# A nanobody against a bacterial Sel1 repeat protein

A tyrosine stands on one helix of our target, a bacterial Sel1 repeat family protein, and the starting nanobody meets it with residues from both CDR2 and CDR3. All structures and binding effects here come from computer prediction, not from experiment.

Target sequence: MILADYIAGEEANQRGDRQTAFQEFYAAAQKGDGRAYGKLGSMYLYGLGTKKDYHQAYIWFHMGYLTGERESERFRDAASSMMNRKEYLKAVDAAEIQRVKLNLGTEPPQQMPPKPNR

Starting nanobody: QVQLQESGGGLVQAGGSLRLSCAASEHIFSTYDMGWFRQAPGKEREFVAAITRIFGIVYYADSVKGRFTISRDNAKRTQYLQMSSLKPEDTAVYYCAASRDFLSFVPGSDIDYWGQGTQVTVSS

Modelled complex:
């Protein structure tokens, strides 16, 4: 019953306690804490604190992408490249279910980066 | 061309601490995962620690877990290995490494860039 799941996850991550980090990031992500999405995706992608799972990695990197974390798109696509087409289509369907559960939009927020000085 | 540059090695007594630094070019730091390996005389190079780019998930070899901490400073384009509770068996040349695939660190194969190494010597 930890109210600061993300912070506990990051503290566990820093000390190398992969199982606790995974559990806390998982709990934070399920509660809609967007800071946890890419971290959770990474843990599934590499099997850190959990069994390697490209299906779950795809889902959580996609959630990160939808919150505006640009690098999550690259990692989501890396996870998909490790799956055959049948597995990929299942992951796409599961990601839509998770998106709806988390009440996320269907596309990232529109960001207009500042124009660089030339 | 030097793509990765280690510093911070030296001689330390058992139980002591050292912080290693690895400066990287902007391209390497932003597009590669980073880590550390070490090689003691007469032994194969072995994995020590790694950190994923962007999301900062860390992984340690069992022999250093709880004693070593890897971190990144994005502003300085530098990764660090904070070593504490050092033991004589930690004596080795420590190498900074970068790979486009984090999974390459665990087996230690297909590493894209290596530093020149920095000596750490732990006396009893």
């Amino acid at each position: 019953m930890i109210l600061a799941d993300y912070i506990a996850g990051e503290e566990a991550n820093q000390r190398g306690d992969r199982q606790t980090a995974f559990q806390e990031f998982y709990a934070a992500a399920q509660k809609g804490d967007g800071r946890a999405y890419g971290k959770l995706g990474s843990m599934y992608l590499y099997g850190l604190g959990t069994k390697k799972d490209y299906h779950q990695a795809y889902i959580w990197f996609h959630m990160g992408y939808l919150t505006g974390e640009r690098e999550s798109e690259r990692f989501r696509d890396a996870a998909s490249s490790m799956m055959n087409r049948k597995e990929y289509l299942k992951a796409v369907d599961a990601a839509e279910i998770q998106r709806v559960k988390l009440n996320l939009g269907t596309e990232p927020p529109q960001q207009m980066p500042p124009k660089p000085n030339r | 061309q030097v793509q990765l540059q280690e510093s911070g090695g030296g001689l330390v007594q058992a139980g002591g601490s050292l912080r290693l630094s690895c400066a990287a070019s902007e391209h390497i730091f932003s597009t590669y995962d980073m880590g550390w390996f070490r090689q003691a005389p007469g032994k194969e190079r072995e994995f020590v620690a790694a950190i994923t780019r962007i999301f900062g998930i860390v992984y340690y070899a069992d022999s250093v877990k709880g004693r070593f901490t890897i971190s990144r400073d994005n502003a300085k384009r530098t990764q660090y290995l904070q070593m504490s509770s050092l033991k004589p068996e930690d004596t080795a040349v420590y190498y900074c490494a970068a790979s486009r695939d984090f999974l390459s660190f665990v087996p230690g194969s297909d590493i894209d860039y290596w530093g020149q190494g920095t000596q750490v010597t732990v006396s009893s």

Numbering is sequential along each chain, not by an antibody scheme. The tyrosine is target Y46, and most of the remaining site is covered by the binder's CDR2. Every mutation is in the binder, and each variant is built on and compared with the current lead, initially the starting design.

## V58→T

V58 in CDR2 rests against target N13 and hydrogen-bonds to it through the backbone. What happens if one methyl becomes a hydroxyl?

Result: The mutation is predicted to be neutral, and the lead stays. T58 keeps the backbone bond and adds hydrogen bonds to N13, which may merely repay the cost of shedding water.

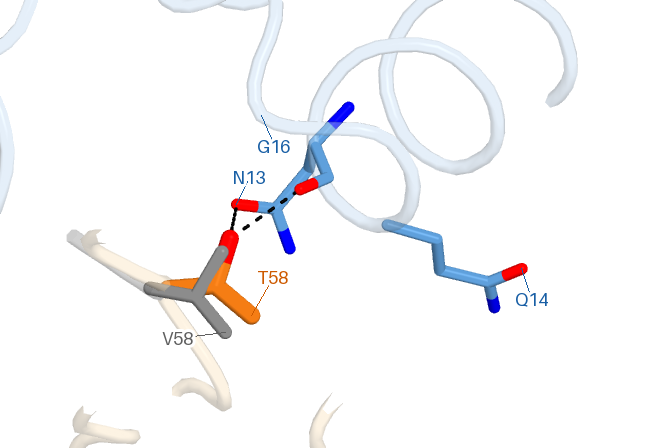
V58→T beside target N13, Q14 and G16, with the old side chain gray, the new one orange and target residues blue. Each close-up shows one of several predicted models, with close polar atoms joined by dashes; only those that persist from model to model count as bonds in the text.

## R53→E + F55→L

In CDR2, R53 lies against target F75. F55 sits among target G38, K39, F61, E69 and F75, with a backbone hydrogen bond to K39. How does the site take a charge reversal and a smaller hydrophobe?

Result: Computed binding goes down sharply, and no reliable pose emerges. Leucine may underfill the pocket, or glutamate may repel target E71; the pair cannot tell us which.

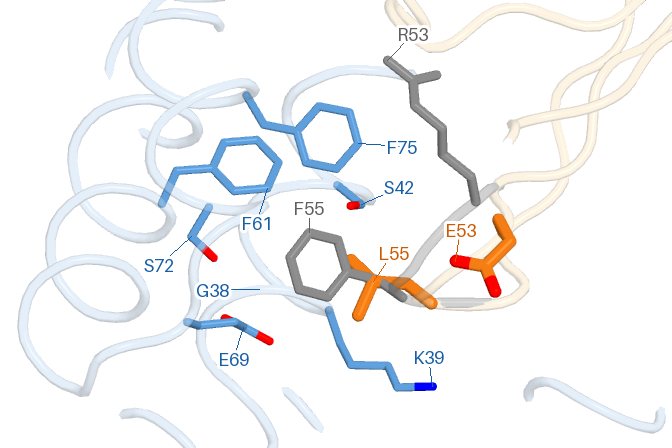
R53→E + F55→L, with target G38, K39, F61, E69 and F75 among the residues drawn.

## T52→K + L103→I

T52 in CDR2 and L103 in CDR3 both lean on target Y46. What do a long cation and a leucine isomer do there?

Result: Predicted binding is weaker. K52 reaches target S42, Y46 and F75, while I103 still meets Y46. Lysine may be paying to bury its charge, but neither mutation is isolated.

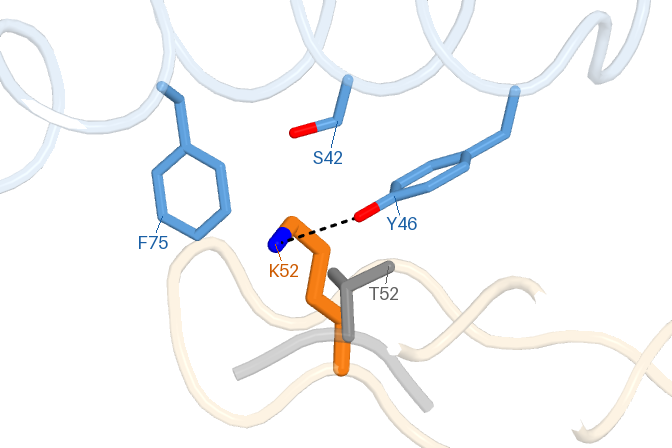
T52→K near target S42, Y46 and F75.

## D33→V + V58→I

D33 in CDR1 only grazes target Y46, while V58 holds target N13. What follows when both become more hydrophobic?

Result: The pair is predicted to be strongly deleterious. With no dependable pose to inspect, either mutation could be responsible.

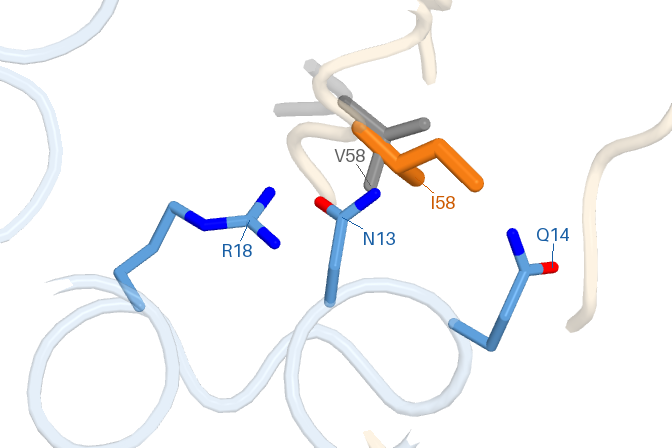
V58→I near target N13, Q14 and R18.

## F102→L

F102 in CDR3 covers target Y46 and L48. How does leucine compare with the ring?

Result: Predicted binding is reduced. L102 keeps Y46 but loses L48, and although binder V58 gains contact with target Q14, the broader ring probably fits this patch better.

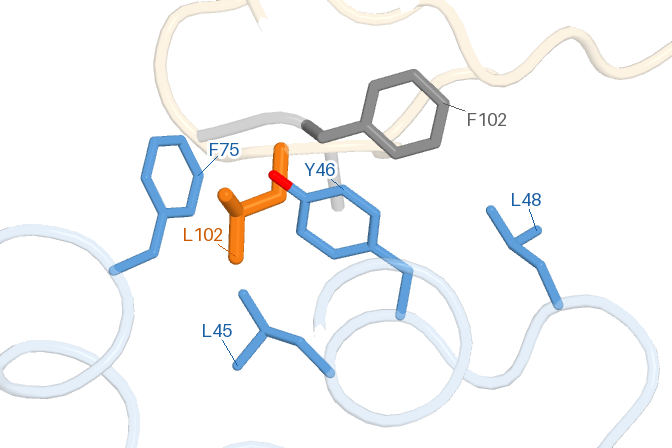
F102→L beside target L45, Y46, L48 and F75.

## D33→I

D33 is still just brushing target Y46. What does a hydrophobe do here on its own?

Result: Computed binding falls steeply, and the pose becomes uncertain. So slight a contact cannot explain this. Aspartate may support the binder's loops in a way that branched hydrophobes cannot, which would also fit the valine variant.

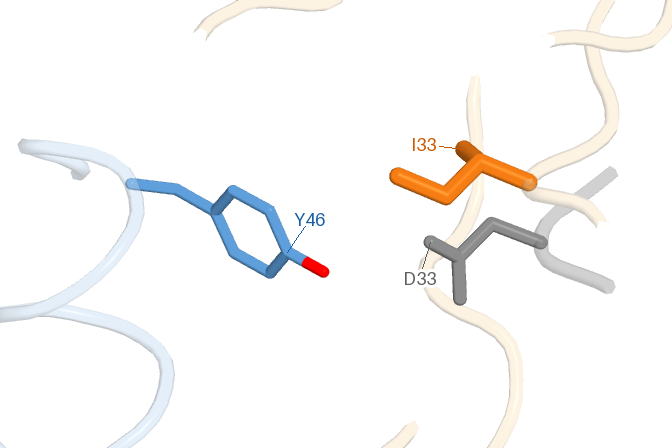
D33→I near target Y46.

## I57→F + F102→P

I57 in CDR2 nestles against target K39, M43 and L48, and F102 spans target Y46 and L48. What if one position gains an aromatic ring and the other takes proline?

Result: Predicted binding is much weaker, with no trustworthy pose. F57 may crowd its site, while proline removes the aromatic surface and could distort CDR3.

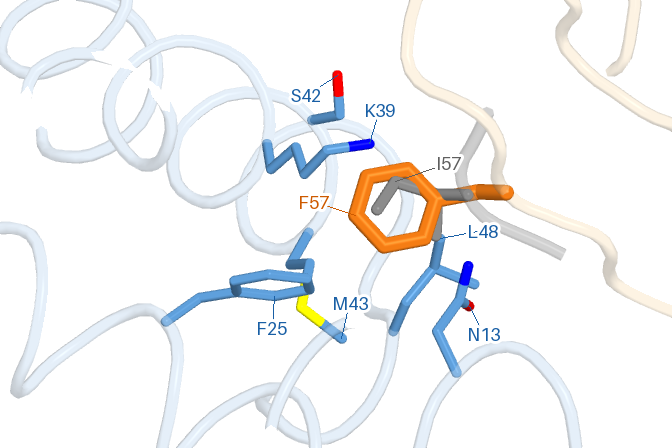
I57→F amid target N13, F25, K39, S42, M43 and L48.

## R53→F + L103→F

R53 touches target F75, and L103 touches target Y46. How do phenylalanines fare beside these two aromatics?

Result: The pair is predicted to weaken binding. F53 finds no lasting partner, and F103 only skims target L45 and Y46. Apparently neither ring is placed to stack.

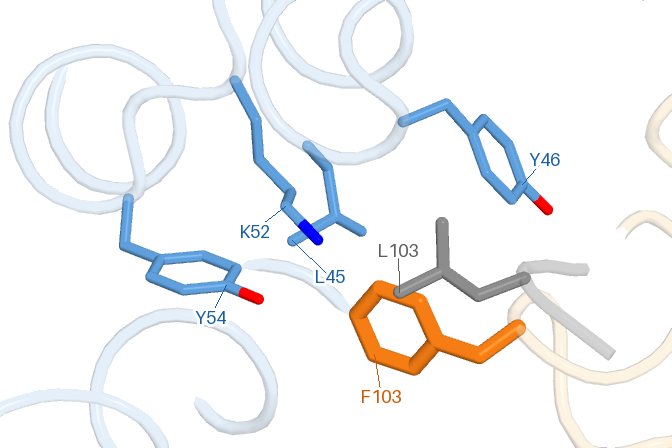
L103→F near target L45, Y46, K52 and Y54.

## I57→M + V106→I

I57 contacts target K39, M43 and L48, whereas V106 in CDR3 has no consistent partner. What comes of lengthening both side chains?

Result: Predicted binding is improved, and this variant becomes the current lead. M57 keeps K39 and M43, gives up L48 and reaches target N13 and F25; I106 stays clear of the target. Flexible methionine plausibly fits this hollow better, though I106 may contribute indirectly.

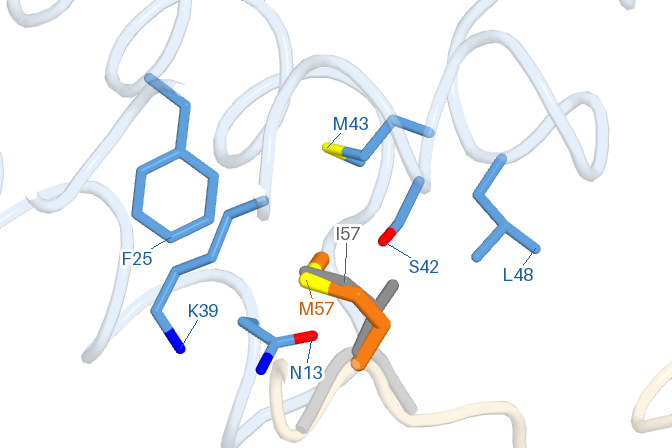
I57→M amid target N13, F25, K39, S42, M43 and L48.

## F102→L with M57 + I106 in place

F102 still covers target Y46 and L48. How does leucine behave in this background?

Result: Again the mutation is predicted to be deleterious. This time L102 holds no stable target contact, supporting the inference that the patch favors a ring.

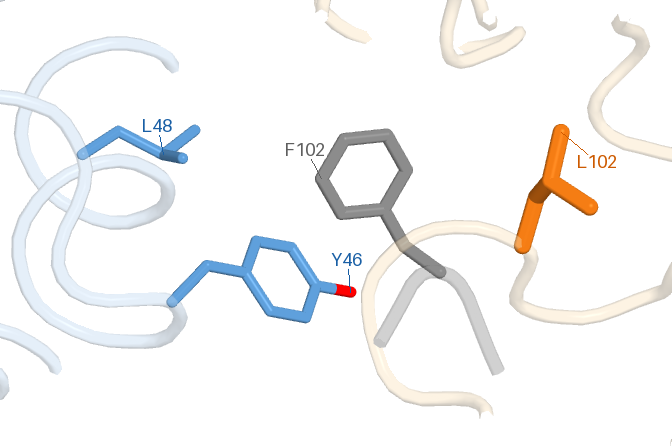
F102→L beside target Y46 and L48.

## I54→V

I54 in CDR2 rests on target E71 and F75. What difference does removing one carbon make?

Result: Computed binding goes up, and V54 joins the lead. It keeps both contacts, while binder R53 gains a salt bridge to target E71. The shorter side chain may let those charges approach each other.

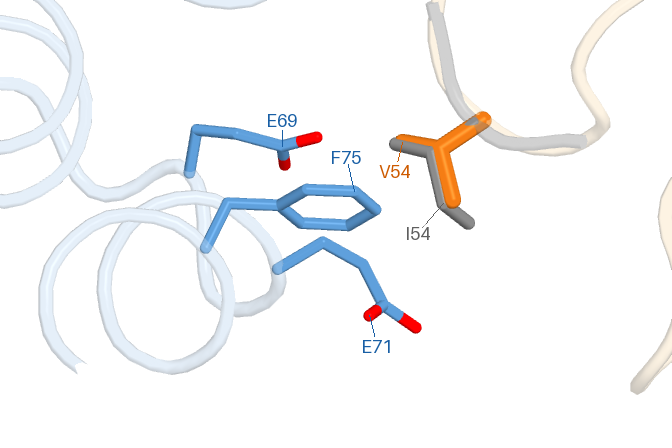
I54→V beside target E69, E71 and F75.

## F55→L + Y59→F

F55 occupies its pocket between target K39, F61 and F75, and Y59 in CDR2 lies against target R18. What happens when one loses its ring and the other its hydroxyl?

Result: Predicted binding is greatly reduced, and the model settles on no clear pose. Both variants containing L55 behave this way, which suggests the pocket needs its ring, although F55→L is never tested alone.

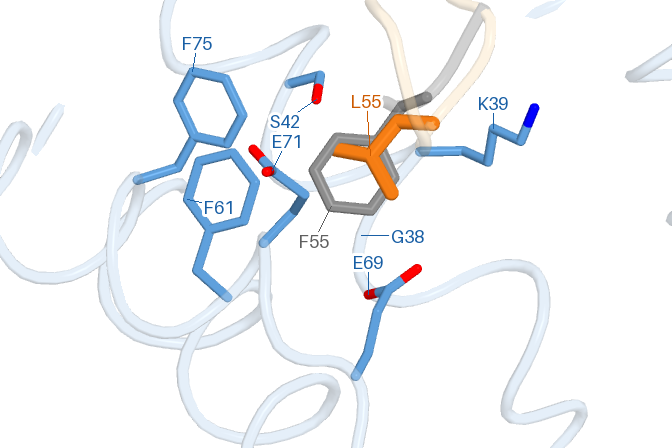
F55→L, with target G38, K39, F61, E69 and F75 among the residues drawn.

## R53→F + F102→D

R53 now pairs with target E71 but also lies near the like charge of target R74. F102 remains on target Y46 and L48. What if the aromatic moves to 53 and an acid takes 102?

Result: The pair is predicted to weaken binding greatly. F53 again lacks a regular partner. D102 makes a backbone hydrogen bond to Y46, forms a salt bridge with R74 and touches target F75, but these gains seem not to replace the lost ring and E71 pairing.

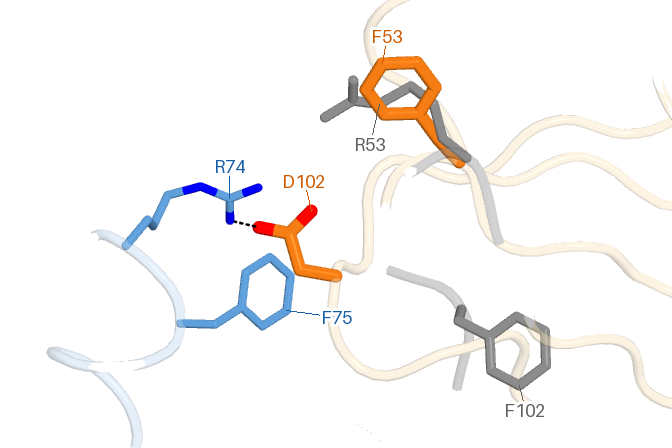
R53→F + F102→D near target R74 and F75, with the old binder laid onto the new pose.

## L103→S + S109→R

In CDR3, L103 leans on target Y46, and S109 makes no persistent contact. How do a small polar residue and an added positive charge fare?

Result: Predicted binding is stronger, and both mutations enter the lead. S103 only grazes Y46 and R109 gains no partner, so the contacts do not explain the gain.

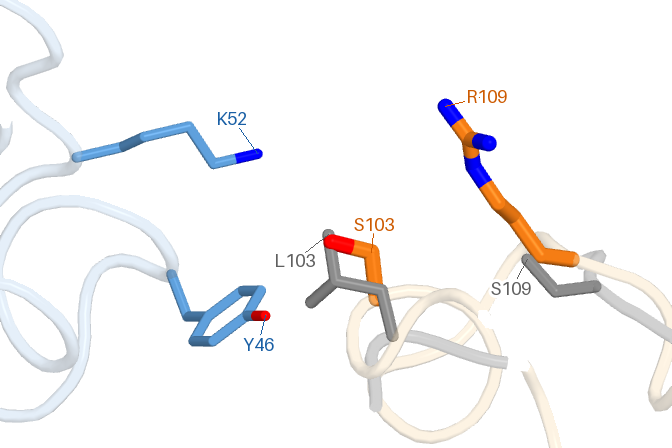
L103→S + S109→R with target Y46 and K52.

## P107→E

P107 in CDR3 has no regular contact with the target. What does replacing this rigid residue with an acid do?

Result: The mutation is predicted to be beneficial and is carried forward. E107 finds no partner either, but binder K65 no longer lies close to target R18. Relief of that repulsion or a change in loop shape may help, though the cause is uncertain.

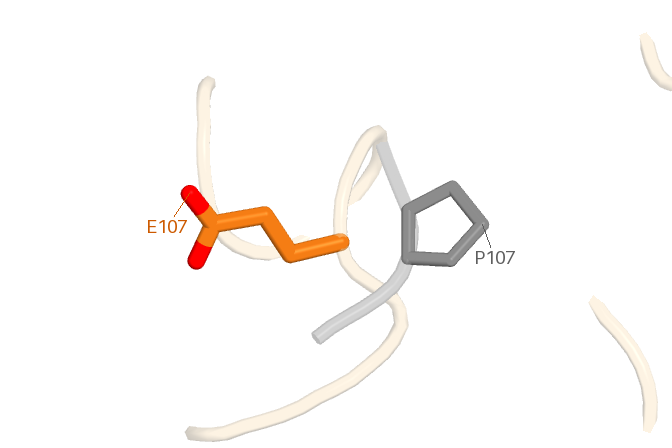
P107→E, with no target residue close enough to be drawn.

## What the target asks of a binder

The best design carries I54→V + I57→M + L103→S + V106→I + P107→E + S109→R. Its predicted binding is far stronger than the starting design's, and its interface is modelled with confidence.

Final nanobody: QVQLQESGGGLVQAGGSLRLSCAASEHIFSTYDMGWFRQAPGKEREFVAAITRVFGMVYYADSVKGRFTISRDNAKRTQYLQMSSLKPEDTAVYYCAASRDFSSFIEGRDIDYWGQGTQVTVSS

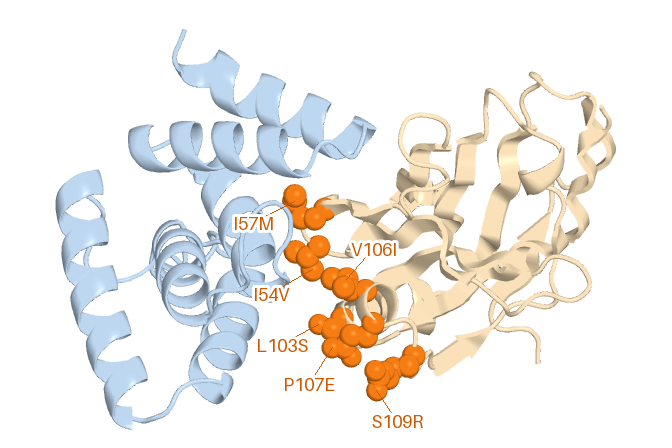
The whole final complex, with the target pale blue, the binder pale orange and side chains that differ from the start as orange spheres.

The predictions favor an interface carried by CDR2. Binder F55 supplies a ring to the pocket of target G38, K39, F61, E69 and F75. Beside it, a compact V54 and a positive R53 suit target E71, and a flexible M57 reaches target N13, F25, K39 and M43. Binder G56 and V58 hydrogen-bond to target N13 through the backbone, with threonine equally acceptable at 58. Binder Y59 rests on target R18, and framework Y60 bonds to the backbone of target Q14.

In CDR3, the predictions favor an aromatic at 102 against target Y46, tolerate a small residue at 103 and prefer glutamate to proline at 107. They argue against branched hydrophobes at 33 and leucine at 102. On the less certain evidence of paired mutations, they also discourage lysine at 52, losing R53 or F55, and phenylalanine at 57 or 103.